# Designing a minibinder for a DUF982 protein

How does one small protein complement a surface where nonpolar side chains lie next to charged ones? Covering nonpolar atoms releases water and usually favors association, while covering a charge carries a cost unless a partner compensates for it. The mostly helical site on our target, a DUF982 domain-containing protein from Phyllobacteriaceae, presents both kinds of chemistry. Everything said here about structures and binding comes from computed predictions, with no experimental measurement behind it.

Target sequence: MNRLQFVVPVRLSHGPGHPMKEIDSVEEATAFLRAWPAGRRGPVYNCALNCCLAAEAGQLSADDARRSFAGFIRISGMVVDDRMGPYAVDHSHERPMRRSA

Starting binder sequence: SMAPLILRLIRSIQRSAPGNKQAAAVVKVLKEARAKGVDKVEDVVQLVLKEIEKQGMSQALKVTILKAFYAFIEAVDEYRAAEASGLAPEAAN

The two are predicted to dock like this:
Amino acid sequence: MNRLQFVVPVRLSHGPGHPMKEIDSVEEATAFLRAWPAGRRGPVYNCALNCCLAAEAGQLSADDARRSFAGFIRISGMVVDDRMGPYAVDHSHERPMRRSA
Amino acid sequence: SMAPLILRLIRSIQRSAPGNKQAAAVVKVLKEARAKGVDKVEDVVQLVLKEIEKQGMSQALKVTILKAFYAFIEAVDEYRAAEASGLAPEAAN
Repeated sequence: MNRLQFVVPVRLSHGPGHPMKEIDSVEEATAFLRAWPAGRRGPVYNCALNCCLAAEAGQLSADDARRSFAGFIRISGMVVDDRMGPYAVDHSHERPMRRSA
Repeated sequence: SMAPLILRLIRSIQRSAPGNKQAAAVVKVLKEARAKGVDKVEDVVQLVLKEIEKQGMSQALKVTILKAFYAFIEAVDEYRAAEASGLAPEAAN
């Protein structure tokens, strides 16, 4: 596994009616944060960005950065429904989660 | 209330960087926030990040404090989830 790859992806949605997205690595988390609207970059955003940058510099583990990013996602209200269950490492993250239910 | 969660953050920082003057400055602003009854996670985070910047901390010390800090954010998230579902988390004691 790549040093900056997440063991468990962070799942998020921008809100009801928005597609679920998975973030699989520190690089993807950093890209997500850099694309985040500037007017919505509060202190929790800055904590997550600092942790991801520290992980890229080898000063935090990818898991530490993942936890900080997931915290940002939860505080920001982007938590995804738990329909995906305990193993959300499947590469089919763009498909409807309730397809076979 | 966030007061018990802020106290846990204070203790975590003190445990992770014992005797460090710059970490003590972060602890001081956190004690003041707790005494004032600061009730928003965003305000606590802002105080810590501003103090880290003000102190000009080494990257190693910043990383140490940030580790305690994302654990605090996780605890706040759990507290808010329990509160929204009508459960009173024990951290309120």

The 93-residue binder meets the target through its third and fourth helices. Helix 3 lies over target Pro43 and its neighbors, while helix 4 runs from target Gln59 and Leu60 across to Arg74. Each variant is made from the running best, initially the starting design, and compared with it. Mutations are carried forward only when predicted binding improves.

## The proline patch and its surroundings

What happens when we mutate binder valine 45 to arginine? Predicted binding is weaker. Val45, on helix 3, rests against target Pro43 and Val44, whereas the arginine variant cannot be placed reliably on the target. A long, charged side chain is probably a poor substitute for a compact one on this nonpolar patch.

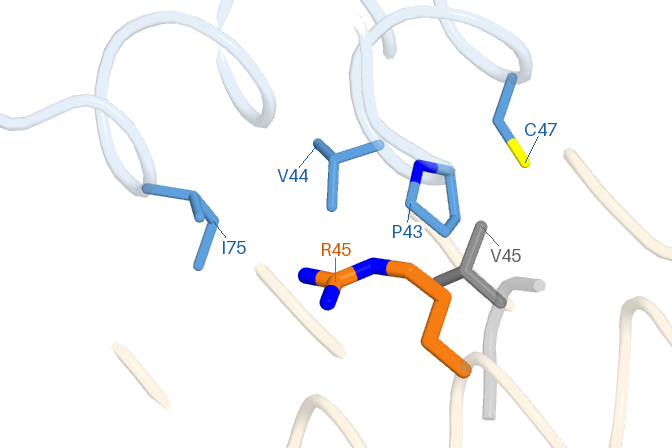
Valine 45 to arginine near target Pro43, Val44, Cys47 and Ile75, with the old side chain gray, the new one orange and target residues blue. Each close-up shows one of several predicted models, with close polar atoms joined by dashes; a bond that most other predictions lack is treated as absent in the text.

How does the binder respond to changing glutamate 42 to asparagine? The mutation is predicted to weaken binding. Glu42, also on helix 3, touches target Pro43, but the variant's position is too uncertain to assign new contacts. Asparagine is one carbon shorter and may reach the proline less easily.

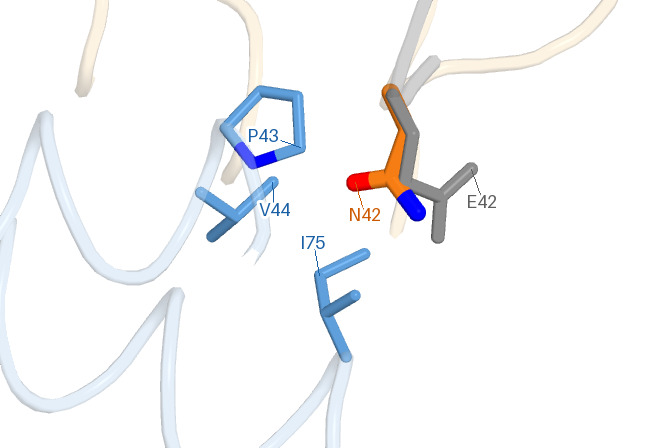
Glutamate 42 to asparagine, with target Pro43, Val44 and Ile75.

On binder helix 4, what follows from mutating isoleucine 73 to serine? Predicted affinity is lower. Ile73 covers target Cys47 and Gly71, and with serine no dependable arrangement emerges. Glycine leaves room on a helix surface for a partner's nonpolar side chain, and small, polar serine probably fills that room poorly.

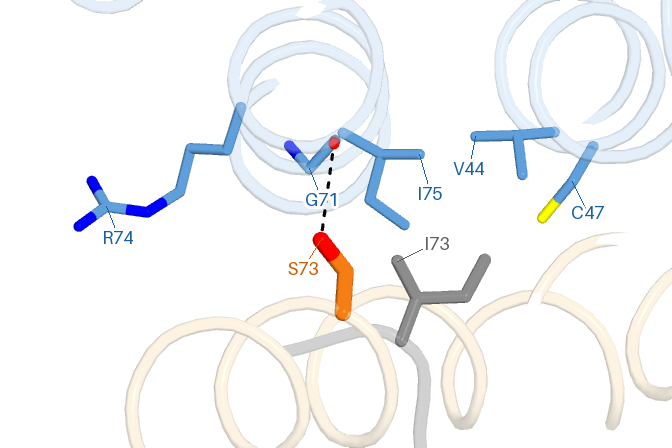
Isoleucine 73 to serine among target Val44, Cys47, Gly71, Arg74 and Ile75.

What if two binder mutations come together, leucine 49 to lysine and aspartate 77 to asparagine? The pair is predicted to be harmful, leaving the starting design as the running best. Leu49 on helix 3 contacts target Pro43, Asn46 and Cys47, while Asp77 on helix 4 forms a salt bridge with target Arg74. The variant gives no trustworthy model of the complex. Putting a charge in place of leucine is a plausible cause, but the two effects cannot be separated.

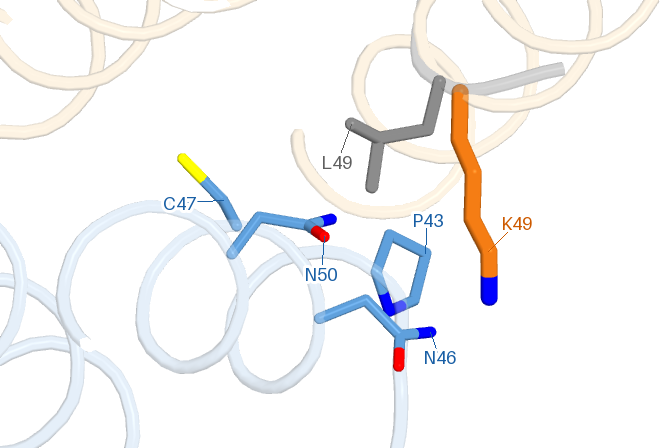
Leucine 49 to lysine, with the variant overlaid on the earlier design's pose beside target Pro43, Asn46, Cys47 and Asn50.

## Helix 4 and the target's charged residues

Does changing binder lysine 67 to arginine matter? Predicted binding is about the same, so lysine stays. Both side chains form a salt bridge with target Asp64, although arginine gives up the contact with target Leu60. Either positive residue seems to suit this position.

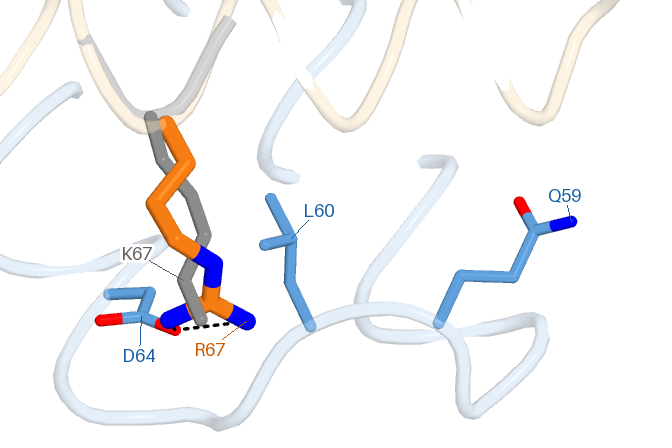
Lysine 67 to arginine beside target Gln59, Leu60 and Asp64.

What is the effect of mutating binder aspartate 77 to isoleucine? Predicted binding is stronger, and this variant becomes the running best. The salt bridge to target Arg74 is gone, but isoleucine still lies against that arginine and also reaches target Gly71 and Ile75. Elsewhere, binder Glu74 gains contact with target Arg67. Arginine has a hydrocarbon stem as well as a charged tip, and covering the nonpolar surface around it appears to be worth more here than pairing the charges.

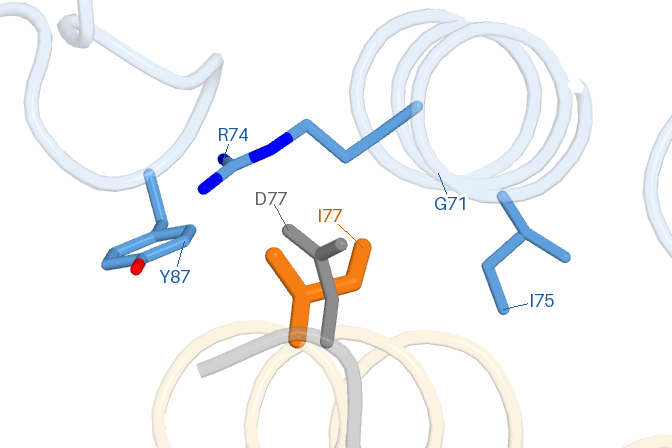
Aspartate 77 to isoleucine, with target Gly71, Arg74, Ile75 and Tyr87.

One helical turn away, how does binder glutamate 74 to valine fare? Predicted affinity is far lower. Glu74 lies alongside target Arg67 and forms a salt bridge with it, while the valine variant has no reliably modelled placement. Valine has neither the reach nor the charge to preserve that pairing, which probably accounts for the loss.

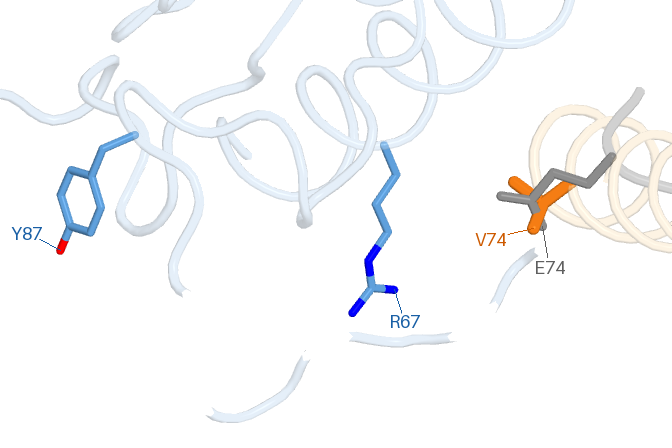
Glutamate 74 to valine near target Arg67 and Tyr87.

## Helix 3 opposite target Pro43 and Val44

What does mutating binder glutamine 46 to methionine do? It is predicted to weaken binding. Both residues touch target Pro43, so the more hydrophobic side chain finds no new partner, and binder Glu74 loses its packing against target Arg67. That distant change may reflect a small shift in how the binder sits.

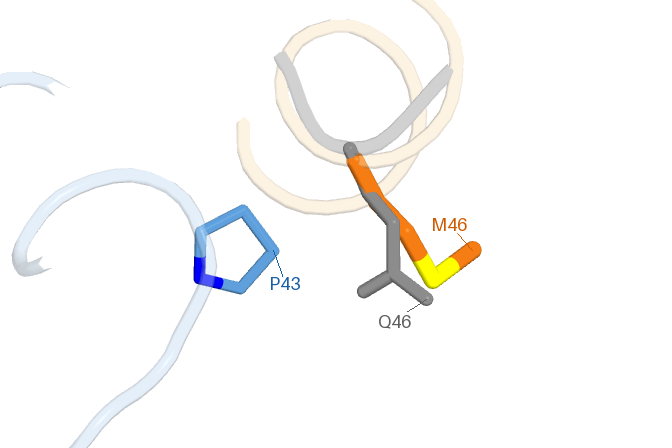
Glutamine 46 to methionine beside target Pro43.

Suppose the binder combines glutamate 42 to glutamine with glutamine 46 to glycine: what then? Predicted binding is much stronger, and both mutations enter the running best. Gln42 does what Glu42 does in the preceding running best, contacting target Pro43 and Val44 and hydrogen bonding to the Val44 backbone. Gly46 only grazes Pro43, and binder Ile73 gains contact with target Val44.

Glycine usually costs a helix some stability, but removing a side chain may let these surfaces settle together more comfortably. This variant alone cannot assign the gain to either mutation.

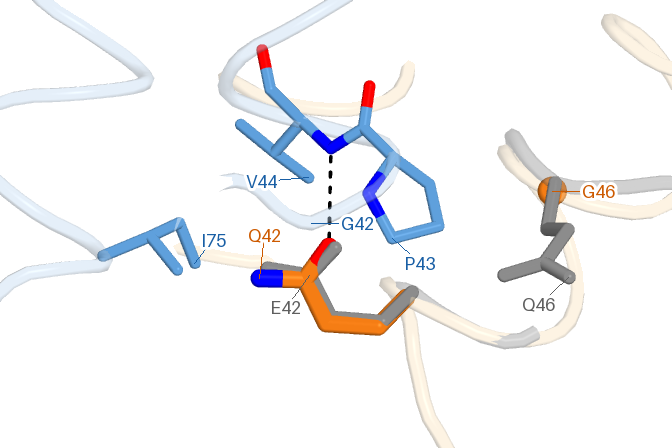
Glutamate 42 to glutamine and glutamine 46 to glycine, with target Gly42, Pro43, Val44 and Ile75.

How does binder glutamine 42 to arginine compare? Predicted affinity is lower. Arginine keeps the contact with target Pro43 but loses both the packing and the backbone hydrogen bond at Val44. Binder Ile73 also loses touch with target Val44 and Gly71, suggesting that arginine's bulk or positive charge disturbs the fit beyond its own position.

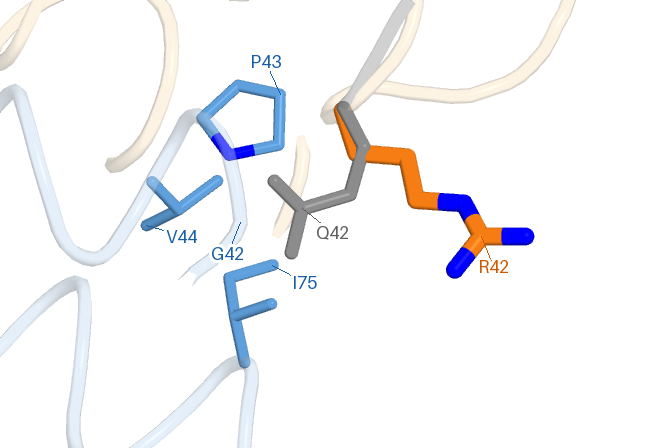
Glutamine 42 to arginine near target Gly42, Pro43, Val44 and Ile75.

## The middle of helix 4

What comes of changing binder alanine 71 to lysine? The mutation is predicted to be helpful and joins the running best. Ala71 has no consistent contact with the target, and lysine merely brushes target Arg67, another positive residue. The contacts do not explain the improvement.

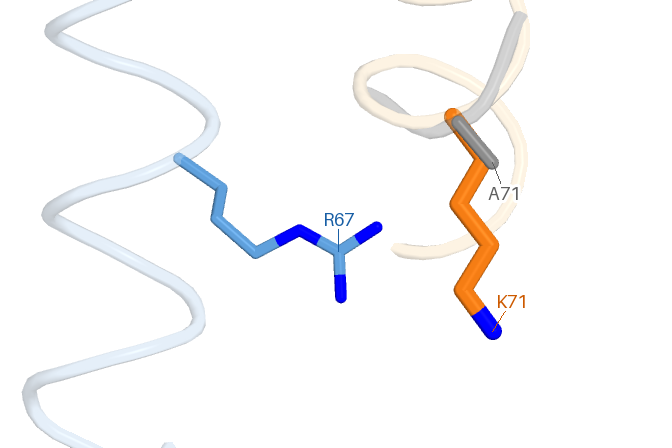
Alanine 71 to lysine beside target Arg67.

Next door, what happens on mutating binder tyrosine 70 to leucine? Predicted affinity is essentially unchanged, and tyrosine is retained. Tyr70 contacts target Asp64, Arg67 and Ser68 and hydrogen bonds to Asp64, whereas leucine keeps only the packing against Asp64 and Ser68. Binder Ile77 gains contact with target Gly71, binder Ile73 loses target Val44 and Ile75, and binder Glu74 loses its packing against target Arg67. The ring and its hydrogen bond thus appear dispensable when another sizable side chain takes their place.

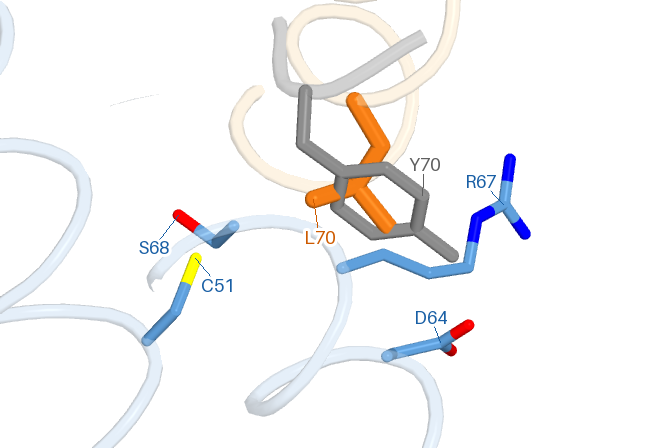
Tyrosine 70 to leucine, with target Cys51, Asp64, Arg67 and Ser68.

What is the result of binder phenylalanine 69 to tryptophan? Predicted binding is weaker. Either ring touches target Cys47, but the neighboring contacts rearrange. Binder Leu49 trades target Pro43 for Asn46, binder Ile73 trades target Ile75 for Cys47, and binder Ile77 gains target Gly71. The larger ring may crowd the interface and ease Leu49 off the proline.

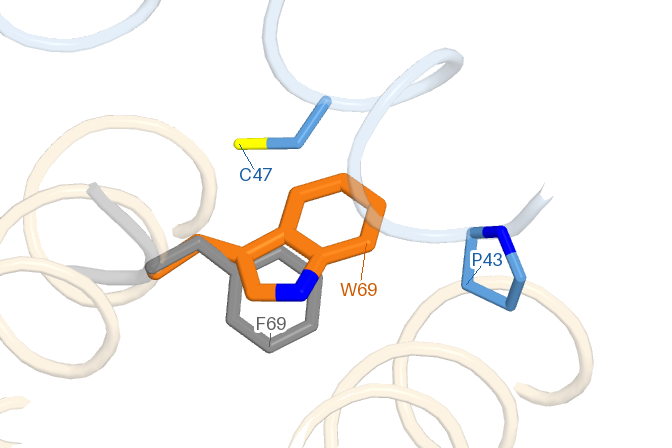
Phenylalanine 69 to tryptophan, with the old binder overlaid on the new pose near target Pro43 and Cys47.

And what about binder phenylalanine 69 to leucine? This mutation is predicted to strengthen binding, giving a new running best. Leucine still touches target Cys47, and the surrounding contacts change much as they do with tryptophan, except that binder Leu49 keeps target Pro43. Since the same contacts are gained in both variants, those gains alone cannot explain the opposite outcomes. A smaller nonpolar residue probably fits here without displacing its neighbor.

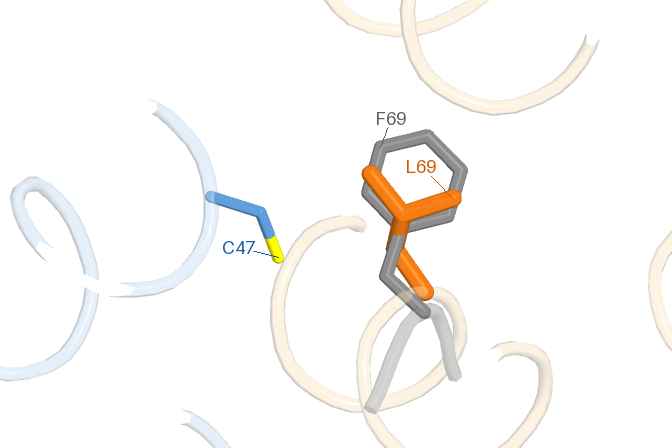
Phenylalanine 69 to leucine beside target Cys47.

## Around target Val44, Gly71 and Ile75

Does mutating binder isoleucine 77 to leucine make a difference? The exchange is predicted to be harmless but brings no gain, so isoleucine remains. Both isomers contact target Gly71, Arg74 and Ile75. Nonpolar character seems to count for more here than where the side chain branches.

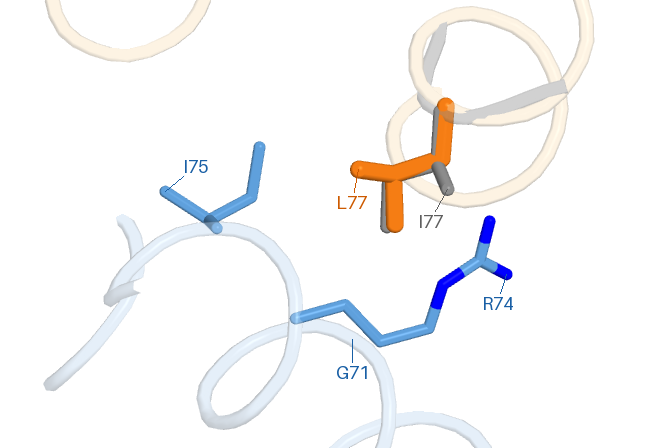
Isoleucine 77 to leucine, with target Gly71, Arg74 and Ile75.

How does changing binder glutamine 42 to isoleucine turn out? Predicted binding holds steady, and the running best keeps glutamine. Isoleucine touches target Pro43 but gives up Val44, including the backbone hydrogen bond. That bond is therefore unlikely to be essential, and its loss alone probably does not explain the arginine result.

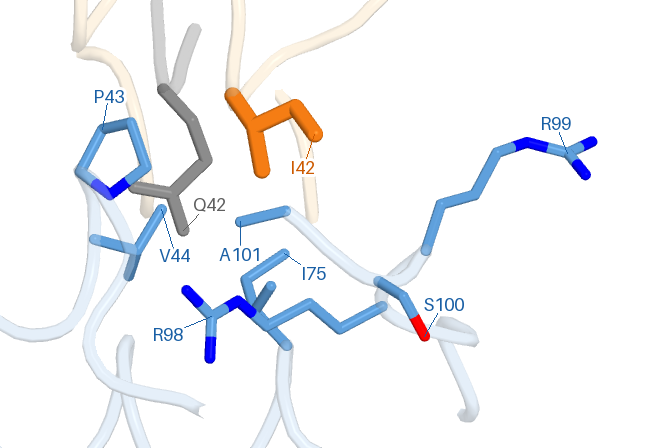
Glutamine 42 to isoleucine, with target Pro43, Val44, Ile75 and the segment from Arg98 to Ala101.

What if we return binder glutamine 42 to glutamate? Predicted affinity is about the same, so glutamine again stays. Both residues contact target Pro43 and Val44 and hydrogen bond to the Val44 backbone. Because this undoes half of the earlier double mutation at no evident cost, Gly46 is the likelier source of that large gain, although the binder has since changed at two other positions.

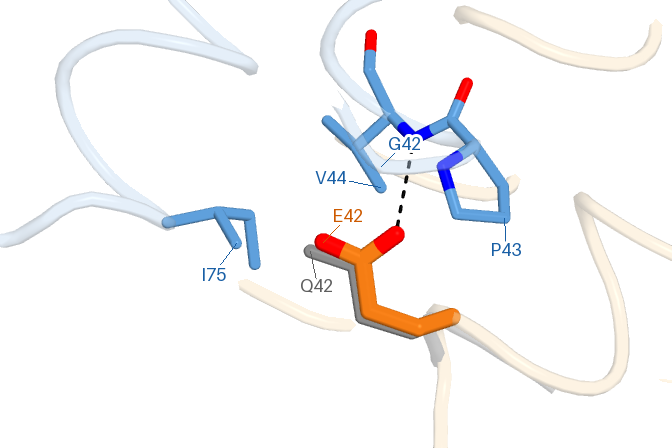
Glutamine 42 to glutamate near target Gly42, Pro43, Val44 and Ile75.

What follows from mutating binder isoleucine 73 to valine? Predicted binding is little changed, and the mutation is not carried forward. Valine keeps the contacts with target Val44 and Gly71 but no longer reaches Cys47. Taken with the serine variant, this suggests that the position can spare a carbon as long as its side chain remains nonpolar.

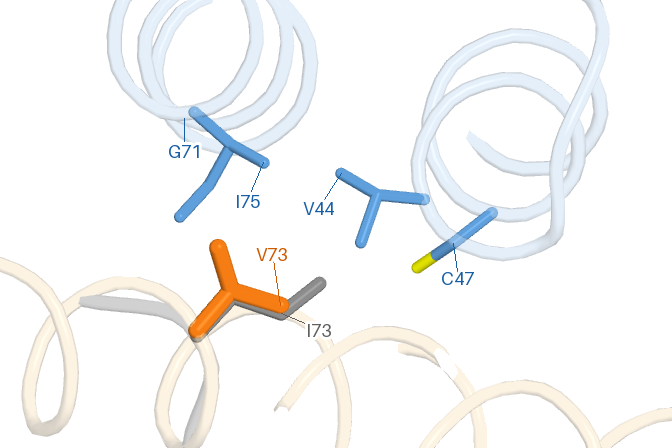
Isoleucine 73 to valine among target Val44, Cys47, Gly71 and Ile75.

## The whole interface

The overall best design carries glutamate 42 to glutamine, glutamine 46 to glycine, phenylalanine 69 to leucine, alanine 71 to lysine and aspartate 77 to isoleucine. Its predicted binding is far stronger than that of the starting design, and its interface is modelled with confidence.

Final binder sequence: SMAPLILRLIRSIQRSAPGNKQAAAVVKVLKEARAKGVDKVQDVVGLVLKEIEKQGMSQALKVTILKALYKFIEAVIEYRAAEASGLAPEAAN

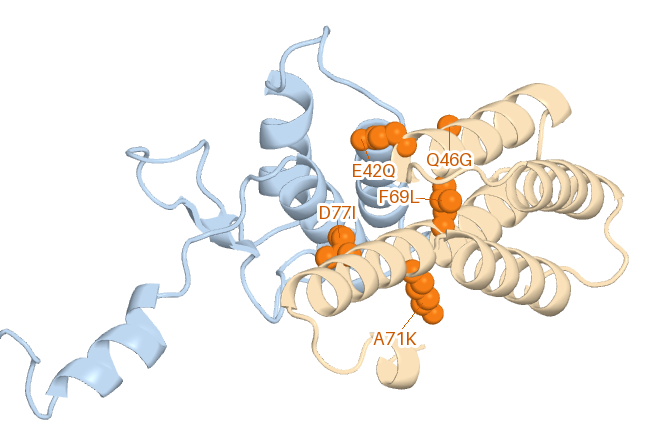
The whole final complex, with the target pale blue, the binder pale orange and the side chains that differ from the start as orange spheres.

For this target, the predictions favor a nonpolar center built from aliphatic side chains. Binder Val45 and Leu49 cover target Pro43, binder Leu69 meets target Cys47, and binder Ile73 and Ile77 flank target Gly71. Valine serves about equally well at 73, as does leucine at 77. Beside this center, glycine appears to suit binder position 46, while position 42 accepts glutamine, glutamate or isoleucine.

Among the polar positions, the predictions favor keeping binder Glu74 paired with target Arg67, and they prefer lysine to alanine at 71 for reasons that remain unclear. Binder position 67 takes lysine or arginine, and 70 takes tyrosine or leucine. Binder Gln59, Lys62, Val63 and Leu66 extend the interface over target Asn50, Gln59 and Leu60, but their preferences are untested.

The predictions argue most strongly against valine at binder position 74. They also disfavor arginine at 42 or 45, asparagine at 42, methionine at 46, tryptophan at 69, serine at 73, and lysine at 49 combined with asparagine at 77.